User: The target is a peptidoglycan DD-metalloendopeptidase family protein from Pedobacter: MLTNADKINELLKAHQKDFYPLVKYNHKTDFLLLDFTAANNHLTASLLGNTALFAKYIDETLANANAIYGIGGYFEHRTVYARSNHFGTDENEARRLHLGLDIWAPQGTPVYNFMDAKVHSFAFNNNFGDYGATIILEYQLEGFTFYGLYGHLSLKDIQQIAENKEIVKGQVIGYMGSFEENGFWPSHVHFQLMCSMDDKKGDYPGVVRFADKEQWLTKIPDPNLVFSF

The starting design is an 84-residue minibinder: QLSKMPISPEVLQMLQGLIYPPFHEGGELDDDDPALREVLTEEEIKDFPEDVQKVLRALRKEAEKKGGELTLKDIRDFVKERKK

In silico complex, binder last:
Amino acid sequence: MLTNADKINELLKAHQKDFYPLVKYNHKTDFLLLDFTAANNHLTASLLGNTALFAKYIDETLANANAIYGIGGYFEHRTVYARSNHFGTDENEARRLHLGLDIWAPQGTPVYNFMDAKVHSFAFNNNFGDYGATIILEYQLEGFTFYGLYGHLSLKDIQQIAENKEIVKGQVIGYMGSFEENGFWPSHVHFQLMCSMDDKKGDYPGVVRFADKEQWLTKIPDPNLVFSF
Amino acid sequence: QLSKMPISPEVLQMLQGLIYPPFHEGGELDDDDPALREVLTEEEIKDFPEDVQKVLRALRKEAEKKGGELTLKDIRDFVKERKK
Repeated sequence: MLTNADKINELLKAHQKDFYPLVKYNHKTDFLLLDFTAANNHLTASLLGNTALFAKYIDETLANANAIYGIGGYFEHRTVYARSNHFGTDENEARRLHLGLDIWAPQGTPVYNFMDAKVHSFAFNNNFGDYGATIILEYQLEGFTFYGLYGHLSLKDIQQIAENKEIVKGQVIGYMGSFEENGFWPSHVHFQLMCSMDDKKGDYPGVVRFADKEQWLTKIPDPNLVFSF
Repeated sequence: QLSKMPISPEVLQMLQGLIYPPFHEGGELDDDDPALREVLTEEEIKDFPEDVQKVLRALRKEAEKKGGELTLKDIRDFVKERKK
């Protein structure tokens, strides 16, 4: 049977040619798929714990590939630093399944709205490794409502908006934030779609247990479908 | 105990990053998260800068006195105490 996410995915596919790109690019080769799974042996615990070193790794990886943006993360099982528990079932019970699409680019890169929306909520999720400055938009497509979360933005982006304010297609939602504004990540945006906000505001789960993957697939439409490439 | 050990802000940041990066988008670190039971191995400790290694080895020695191994929970609890 068609889930709520399956329905939204069908609608997204049907409208892809009309969407504005989340970041400006010329060719699909401006994007490099980044692998944050255990297959990437560069992502050691010491690197991931050092924001500046992590950011340098991202910058160098993109430069070596002649890419502008890193991209990836939708339903990615990010287990690279959990080697010490490799034999245990705890890996599937730990919150390590990433739900959104990450787009990696320099601080200050603008993020554009792919279609007309209004502001649902916003917050400063100010914990290490959390979303930082966050905006959540409400979308409607063919009478179906869904939501988009934009995390790791600059603080100024949440100081100039209000709930129910319109954000039109192609308008800047915000800018990729500094370490202090984005939860101490290398600069990027976390873009995630949700079928429902589940009465939440300013926040929504972005990393969940791998054991719960099938239930989350029913709630989280594929953010890659915003792109037509 | 180790709560009085001098620690630079840079060391504290790296300890936070060790525990938090995959867990925190859209959630709090729950005390019952099984990742907190993960053991930090010697191979992983050796990858850190020397000042971070010093802290991690001191924490491991404390865990060993109690008959255990260094877990991410031990590090999280240390970080929480030092941020007060």

Where does it sit?

Model: Its first helix lies against target F128 and F184. The following loop puts binder E25 among target H98, H152 and H190, then runs past target R96 and S84. All structures and outcomes here are computed, not measured. Each design is compared with the incumbent, the best so far.

User: Binder E43, in helix 2, only grazes target R83. Would E43R be a step backward?

Model: No, the prediction is more like standing still, so E43 stays. The arginine finds no steady partner, which probably explains why reversing the charge matters little.

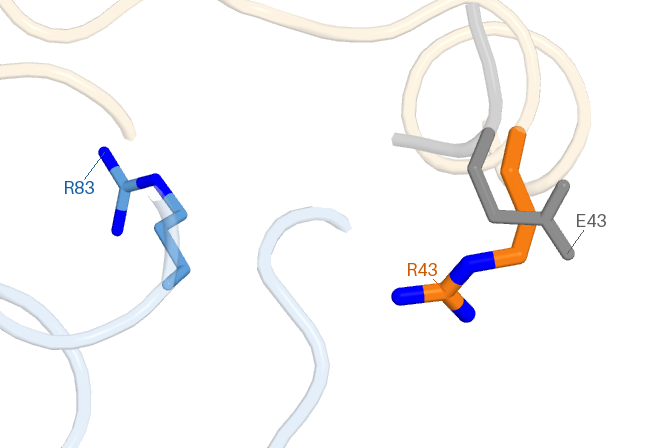
E43R is shown beside target R83, with the old side chain gray, the new one orange and the target's residues blue. Each close-up shows one of several predicted models, with close polar atoms joined by dashes; the text goes by what most predictions agree on, which may be fewer bonds.

User: Binder loop residue E38 forms a salt bridge with target R96 but lies near the like-charged target E91. Does E38M make a better binder?

Model: No, the two are predicted to be on par, and E38 stays. Methionine rests against target F87, perhaps making up for the lost salt bridge.

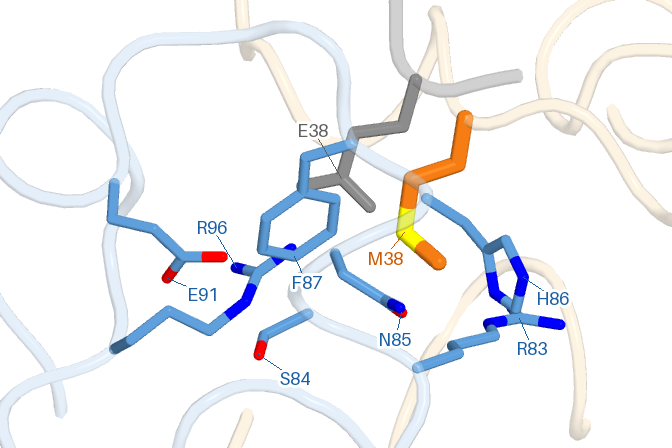
E38M is shown with target F87, E91 and R96.

User: Binder loop residue F48 leans on target A45 and S46. Is F48N favourable or unfavourable?

Model: Unfavourable in the prediction, so it is dropped. The asparagine cannot be placed reliably. A small polar group is probably a poor substitute for a ring covering this target helix.

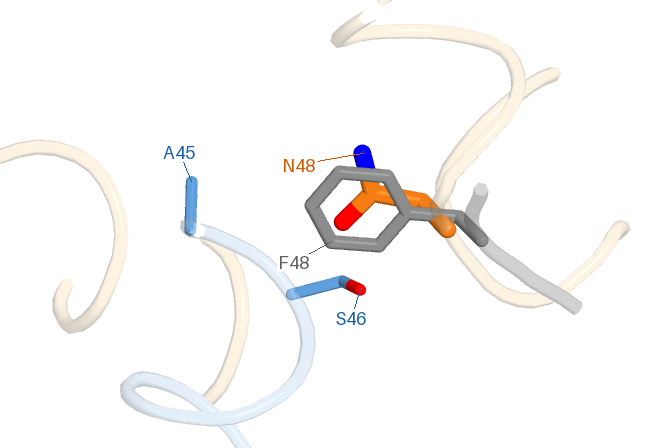
F48N is shown with target A45 and S46.

User: Binder P21, in helix 1, just brushes target L48 and W185. Would P21L be a step backward?

Model: No, it is a large predicted step forward and becomes the incumbent. Leucine nestles against target F54 and W185, apparently filling hydrophobic space that proline leaves empty. Binder D33 also gains a hydrogen bond to the backbone of target R95.

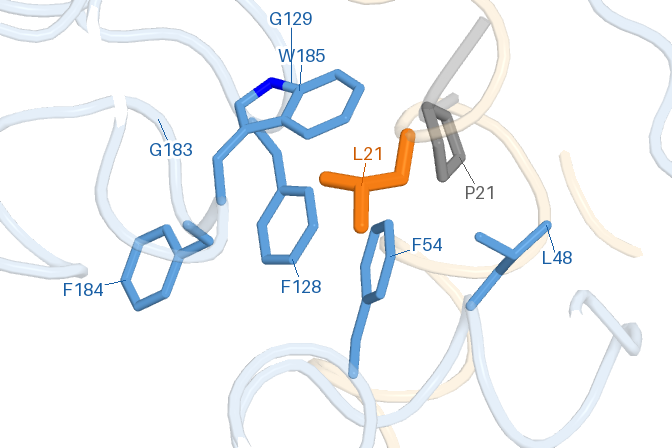
P21L is shown with target L48, F54, F128 and W185.

User: Binder loop residue F23 rests on target R96. Is the F23S design better than the incumbent?

Model: Yes, it is predicted to bind better and is carried forward. Serine lies against target R95 and hydrogen-bonds to it through its own backbone. Binder E38 and V39 gain bonds to the backbone of target R83 and S84 respectively, although binder L18 loses contacts. The smaller side chain may let the loop settle closer.

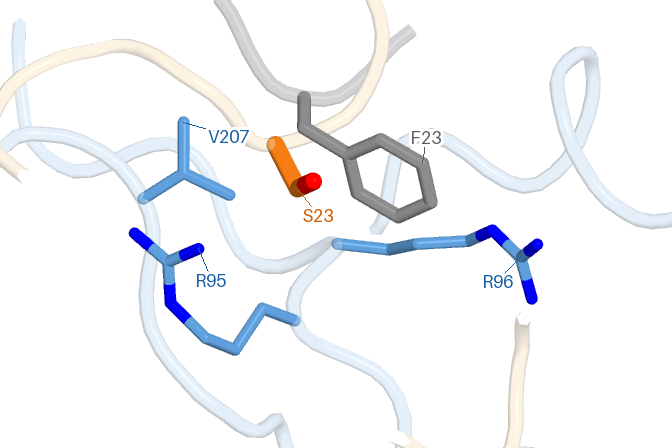
F23S is shown with target R95, R96 and V207.

User: Binder L21 now touches target F54, Y81, F128 and W185, while binder E25 hydrogen-bonds to target H98, H152 and H190. Is L21F with E25D favourable or unfavourable?

Model: Strongly unfavourable as modelled, so neither is kept. Phenylalanine meets target L48, F54, R78 and W185 but leaves Y81 and F128. Aspartate keeps the histidine bonds, close to the acidic target D102. The ring may be too bulky, or the shorter acid may pull the loop out of place, but their effects cannot be separated.

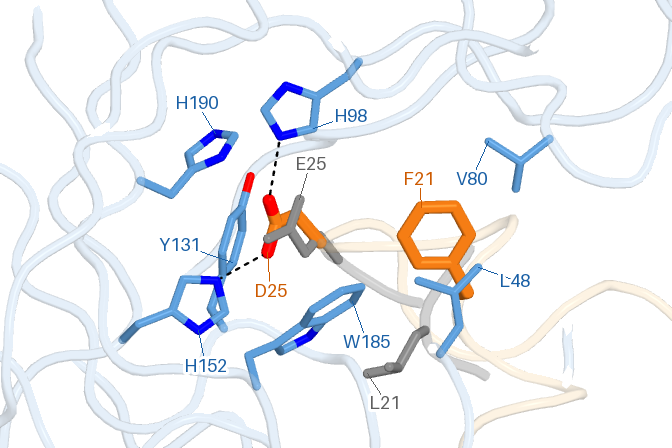
L21F and E25D are shown with target L48, H98, H152, W185 and H190.

User: Would L21K, replacing that same leucine among the target's aromatic rings, be a step backward?

Model: Yes, predicted binding worsens sharply, and L21 stays. The lysine's position is uncertain, but burying a charge in a hydrophobic pocket is likely to be costly.

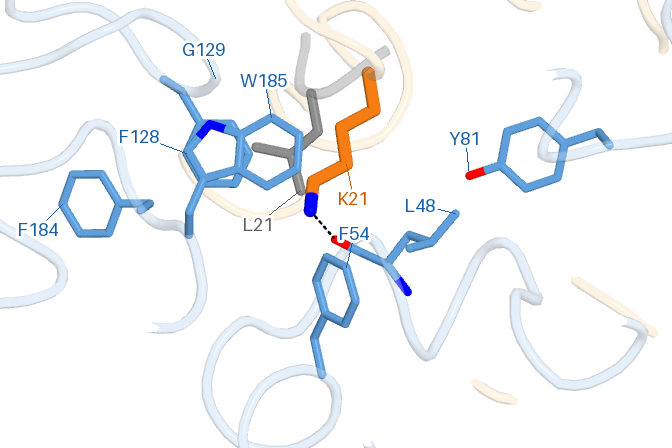
L21K is shown with target F54, Y81, F128 and W185.

User: Binder loop residue H24 bonds to the backbone of target F128 and touches G129. Binder E44, in helix 2, forms a salt bridge with target R83. Does H24Y with E44R make a better binder?

Model: No, a far poorer one is predicted, and both are dropped. Tyrosine lies along target N127, G129 and D130 without the hydrogen bond, while arginine loses the salt bridge and only skims the surface. Either loss could be responsible.

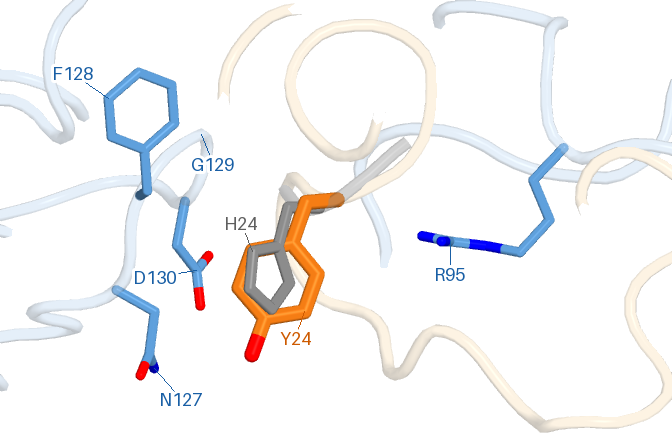
H24Y is shown with target N127, F128, G129 and D130.

User: Binder loop residue T41 hardly reaches target S84. Is T41M favourable or unfavourable?

Model: Unfavourable by prediction, so T41 stays. Methionine reaches target H86, but binder E38 and V39 lose their bonds to the backbone of target R83 and S84. That may outweigh the new contacts that binder P22 and S23 make with target R96.

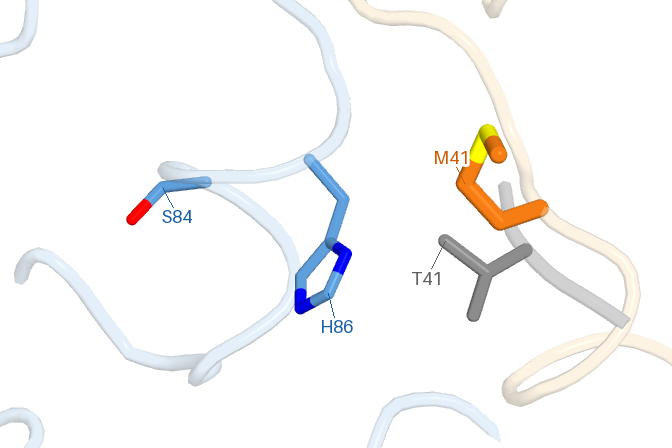
T41M is shown with target S84 and H86.

User: In helix 1, binder Q13 touches target F128 and F184, and binder L21 fills the aromatic pocket. Would Q13N with L21M be a step backward?

Model: No, predicted binding stands about still, and the incumbent remains. Methionine touches the same rings as leucine, while asparagine keeps only target F128. The pocket seems to accept another flexible hydrophobic chain, though neither mutation is seen alone.

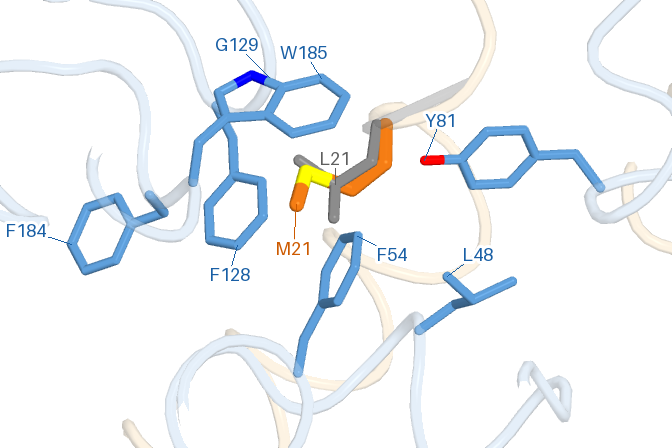
L21M is shown with target F54, Y81, F128 and W185.

User: Binder M14, in helix 1, lies against target G49 and N50, and binder loop residue E28 grazes target R95. Does M14Q with E28G beat the incumbent?

Model: Yes, it is the better binder in the prediction, and both are kept. Glutamine retains the same neighbours, the glycine backbone hydrogen-bonds to target R95, and binder E25 gains contact with target W185. An amide may suit target N50, or glycine may ease the loop's turn, so neither gets sole credit.

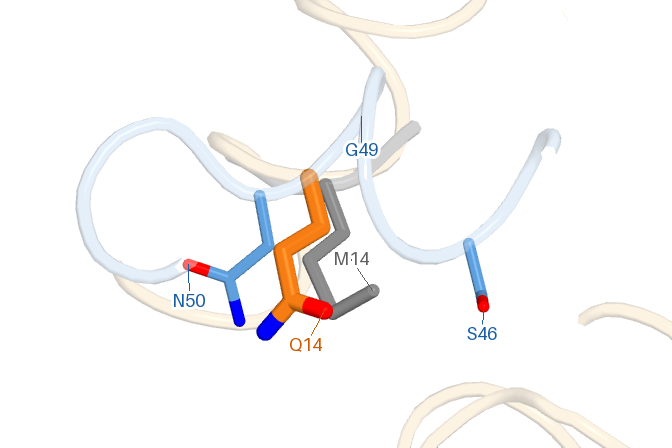
M14Q is shown with target S46, G49 and N50.

User: Binder loop residue A35 has only glancing contact with target A94 and R96. Is A35W favourable or unfavourable?

Model: Strongly unfavourable as computed, so A35 stays. Tryptophan presses against target Y81 and R96, while binder L21 and P22 lose contact with that tyrosine and binder E38 loses its bond to target R83. The large ring seems to displace useful contacts.

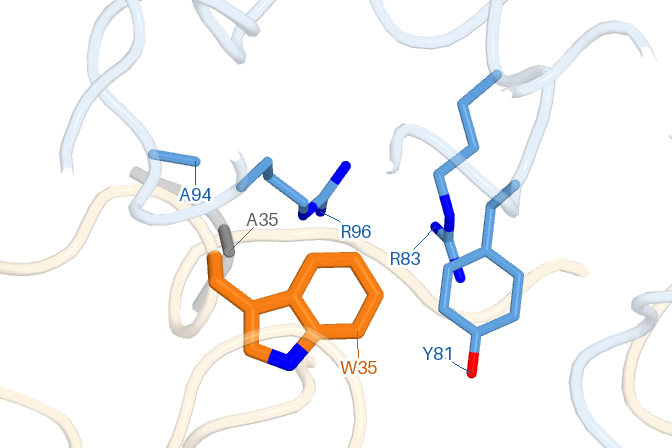
A35W is shown with target Y81, R83, A94 and R96.

User: Besides bonding to target H98, H152 and H190, binder E25 touches target Y131 and W185 and sits near the acidic D102. Would E25H be a step backward?

Model: Yes, modelled binding worsens, and E25 stays. Histidine still occupies the site and keeps the backbone bond to target G206, but of the histidine bonds only the one to target H152 survives. The carboxylate's network seems worth more than relief from a nearby like charge.

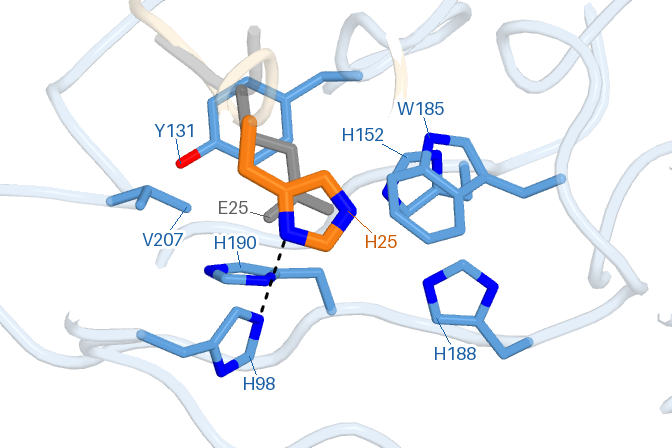
E25H is shown with target H98, Y131, H152 and H190.

User: Along the loop from that histidine-bound glutamate, binder V39 pairs backbone to backbone with target S84. Does E25T with V39I make a better binder?

Model: No, it is predicted to be much poorer, and neither is kept. Threonine loses the histidine bonds and merely brushes target R95, D130 and V207. Isoleucine trades target S84 for H86. Threonine's short reach is a plausible cause, but V39I may contribute.

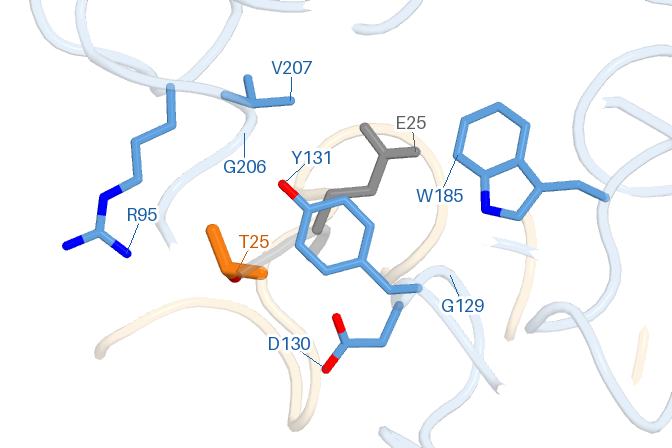
E25T is shown with target R95, D130, Y131 and V207.

User: Binder E38 now bonds to the backbone of target R83 as well as forming its salt bridge with target R96. Is E38Q favourable or unfavourable?

Model: Strongly unfavourable in the prediction, so E38 stays. Glutamine hydrogen-bonds to target R96 and the backbone of target Y81, but the salt bridge goes, as does binder V39's bond to target S84. Charge alone is an incomplete explanation, since E38M is neutral in the starting design. Glutamate may matter more once it also holds target R83.

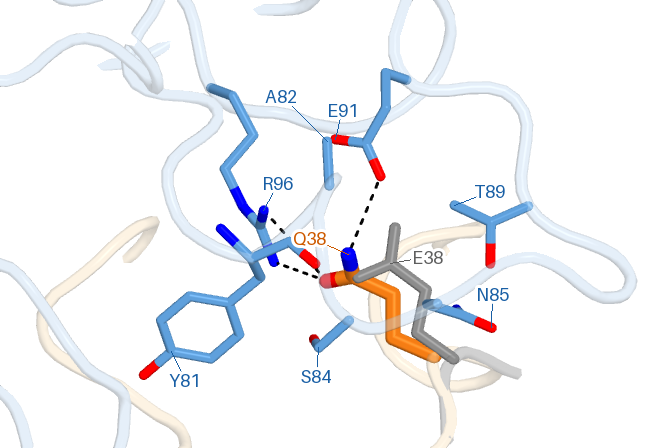
E38Q is shown with target Y81, S84, T89 and R96.

User: Binder L18, in helix 1, only lightly touches target A45 and G49. Would L18S be a step backward?

Model: Yes, predicted binding worsens greatly, and L18 stays. The serine's backbone bonds to target Y81, but binder L21 and P22 lose that ring, and binder E38 loses its bond to target R83. Leucine may help position its neighbours despite touching little itself.

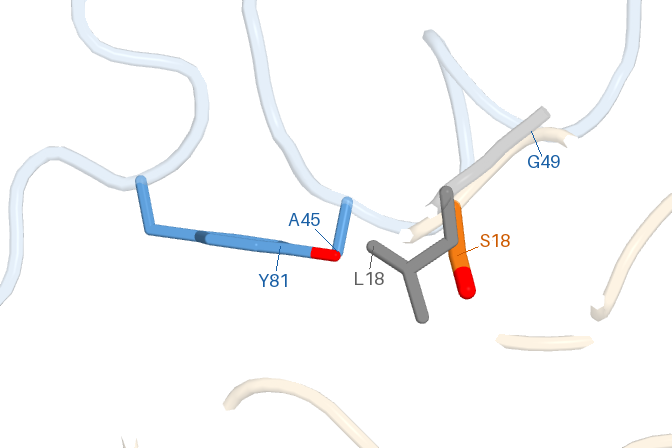
L18S is shown with target A45, G49 and Y81.

User: Binder Q13 rests on target F128 and F184, and binder S23 holds target R95. Is Q13F with S23F better than the incumbent?

Model: No, it is a far poorer binder by prediction, and both are dropped. Binder F13 keeps those neighbours and adds target T51. Binder F23 trades target R95 for R96, and the loop's bonds to the backbone of target R83 and S84 disappear. This undoes the gains of F23S, making the reversal the likelier cause, though Q13F is not isolated.

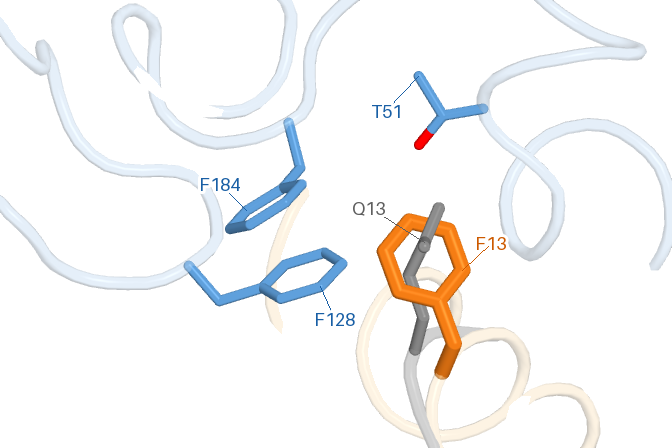
Q13F is shown with target T51, F128 and F184.

User: Which design is best overall?

Model: The one carrying M14Q, P21L, F23S and E28G, which has a confidently modelled interface and is predicted to bind far better than the start: QLSKMPISPEVLQQLQGLIYLPSHEGGGLDDDDPALREVLTEEEIKDFPEDVQKVLRALRKEAEKKGGELTLKDIRDFVKERKK

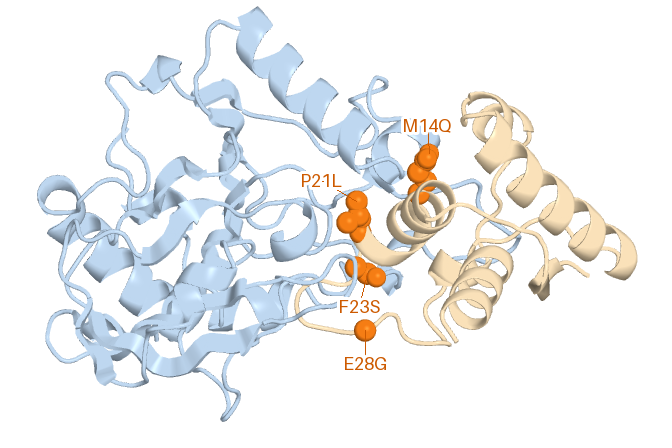
The whole final complex is shown with the target pale blue, the binder pale orange and the side chains that differ from the start as orange spheres.

User: What does this target want from a binder?

Model: The predictions favour a flexible hydrophobic side chain at binder position 21, leucine or perhaps methionine, among target F54, Y81, F128 and W185. They favour glutamate at binder position 25 to reach target H98, H152 and H190.

Along the binder's loop, they prefer the small S23 against target R95, and E38 between target R83 and R96. Binder Q14 and G28 are favoured as a pair. Binder L18 and F48 fare better than small polar replacements, and binder H24 and E44 appear worth keeping, though they are only changed together.

The predictions argue against lysine at binder position 21, phenylalanine at 23, and added bulk at 35 or 41. A new contact tends to be a poor trade when it costs the binder its hold on target Y81 or on the backbone of target R83 and S84.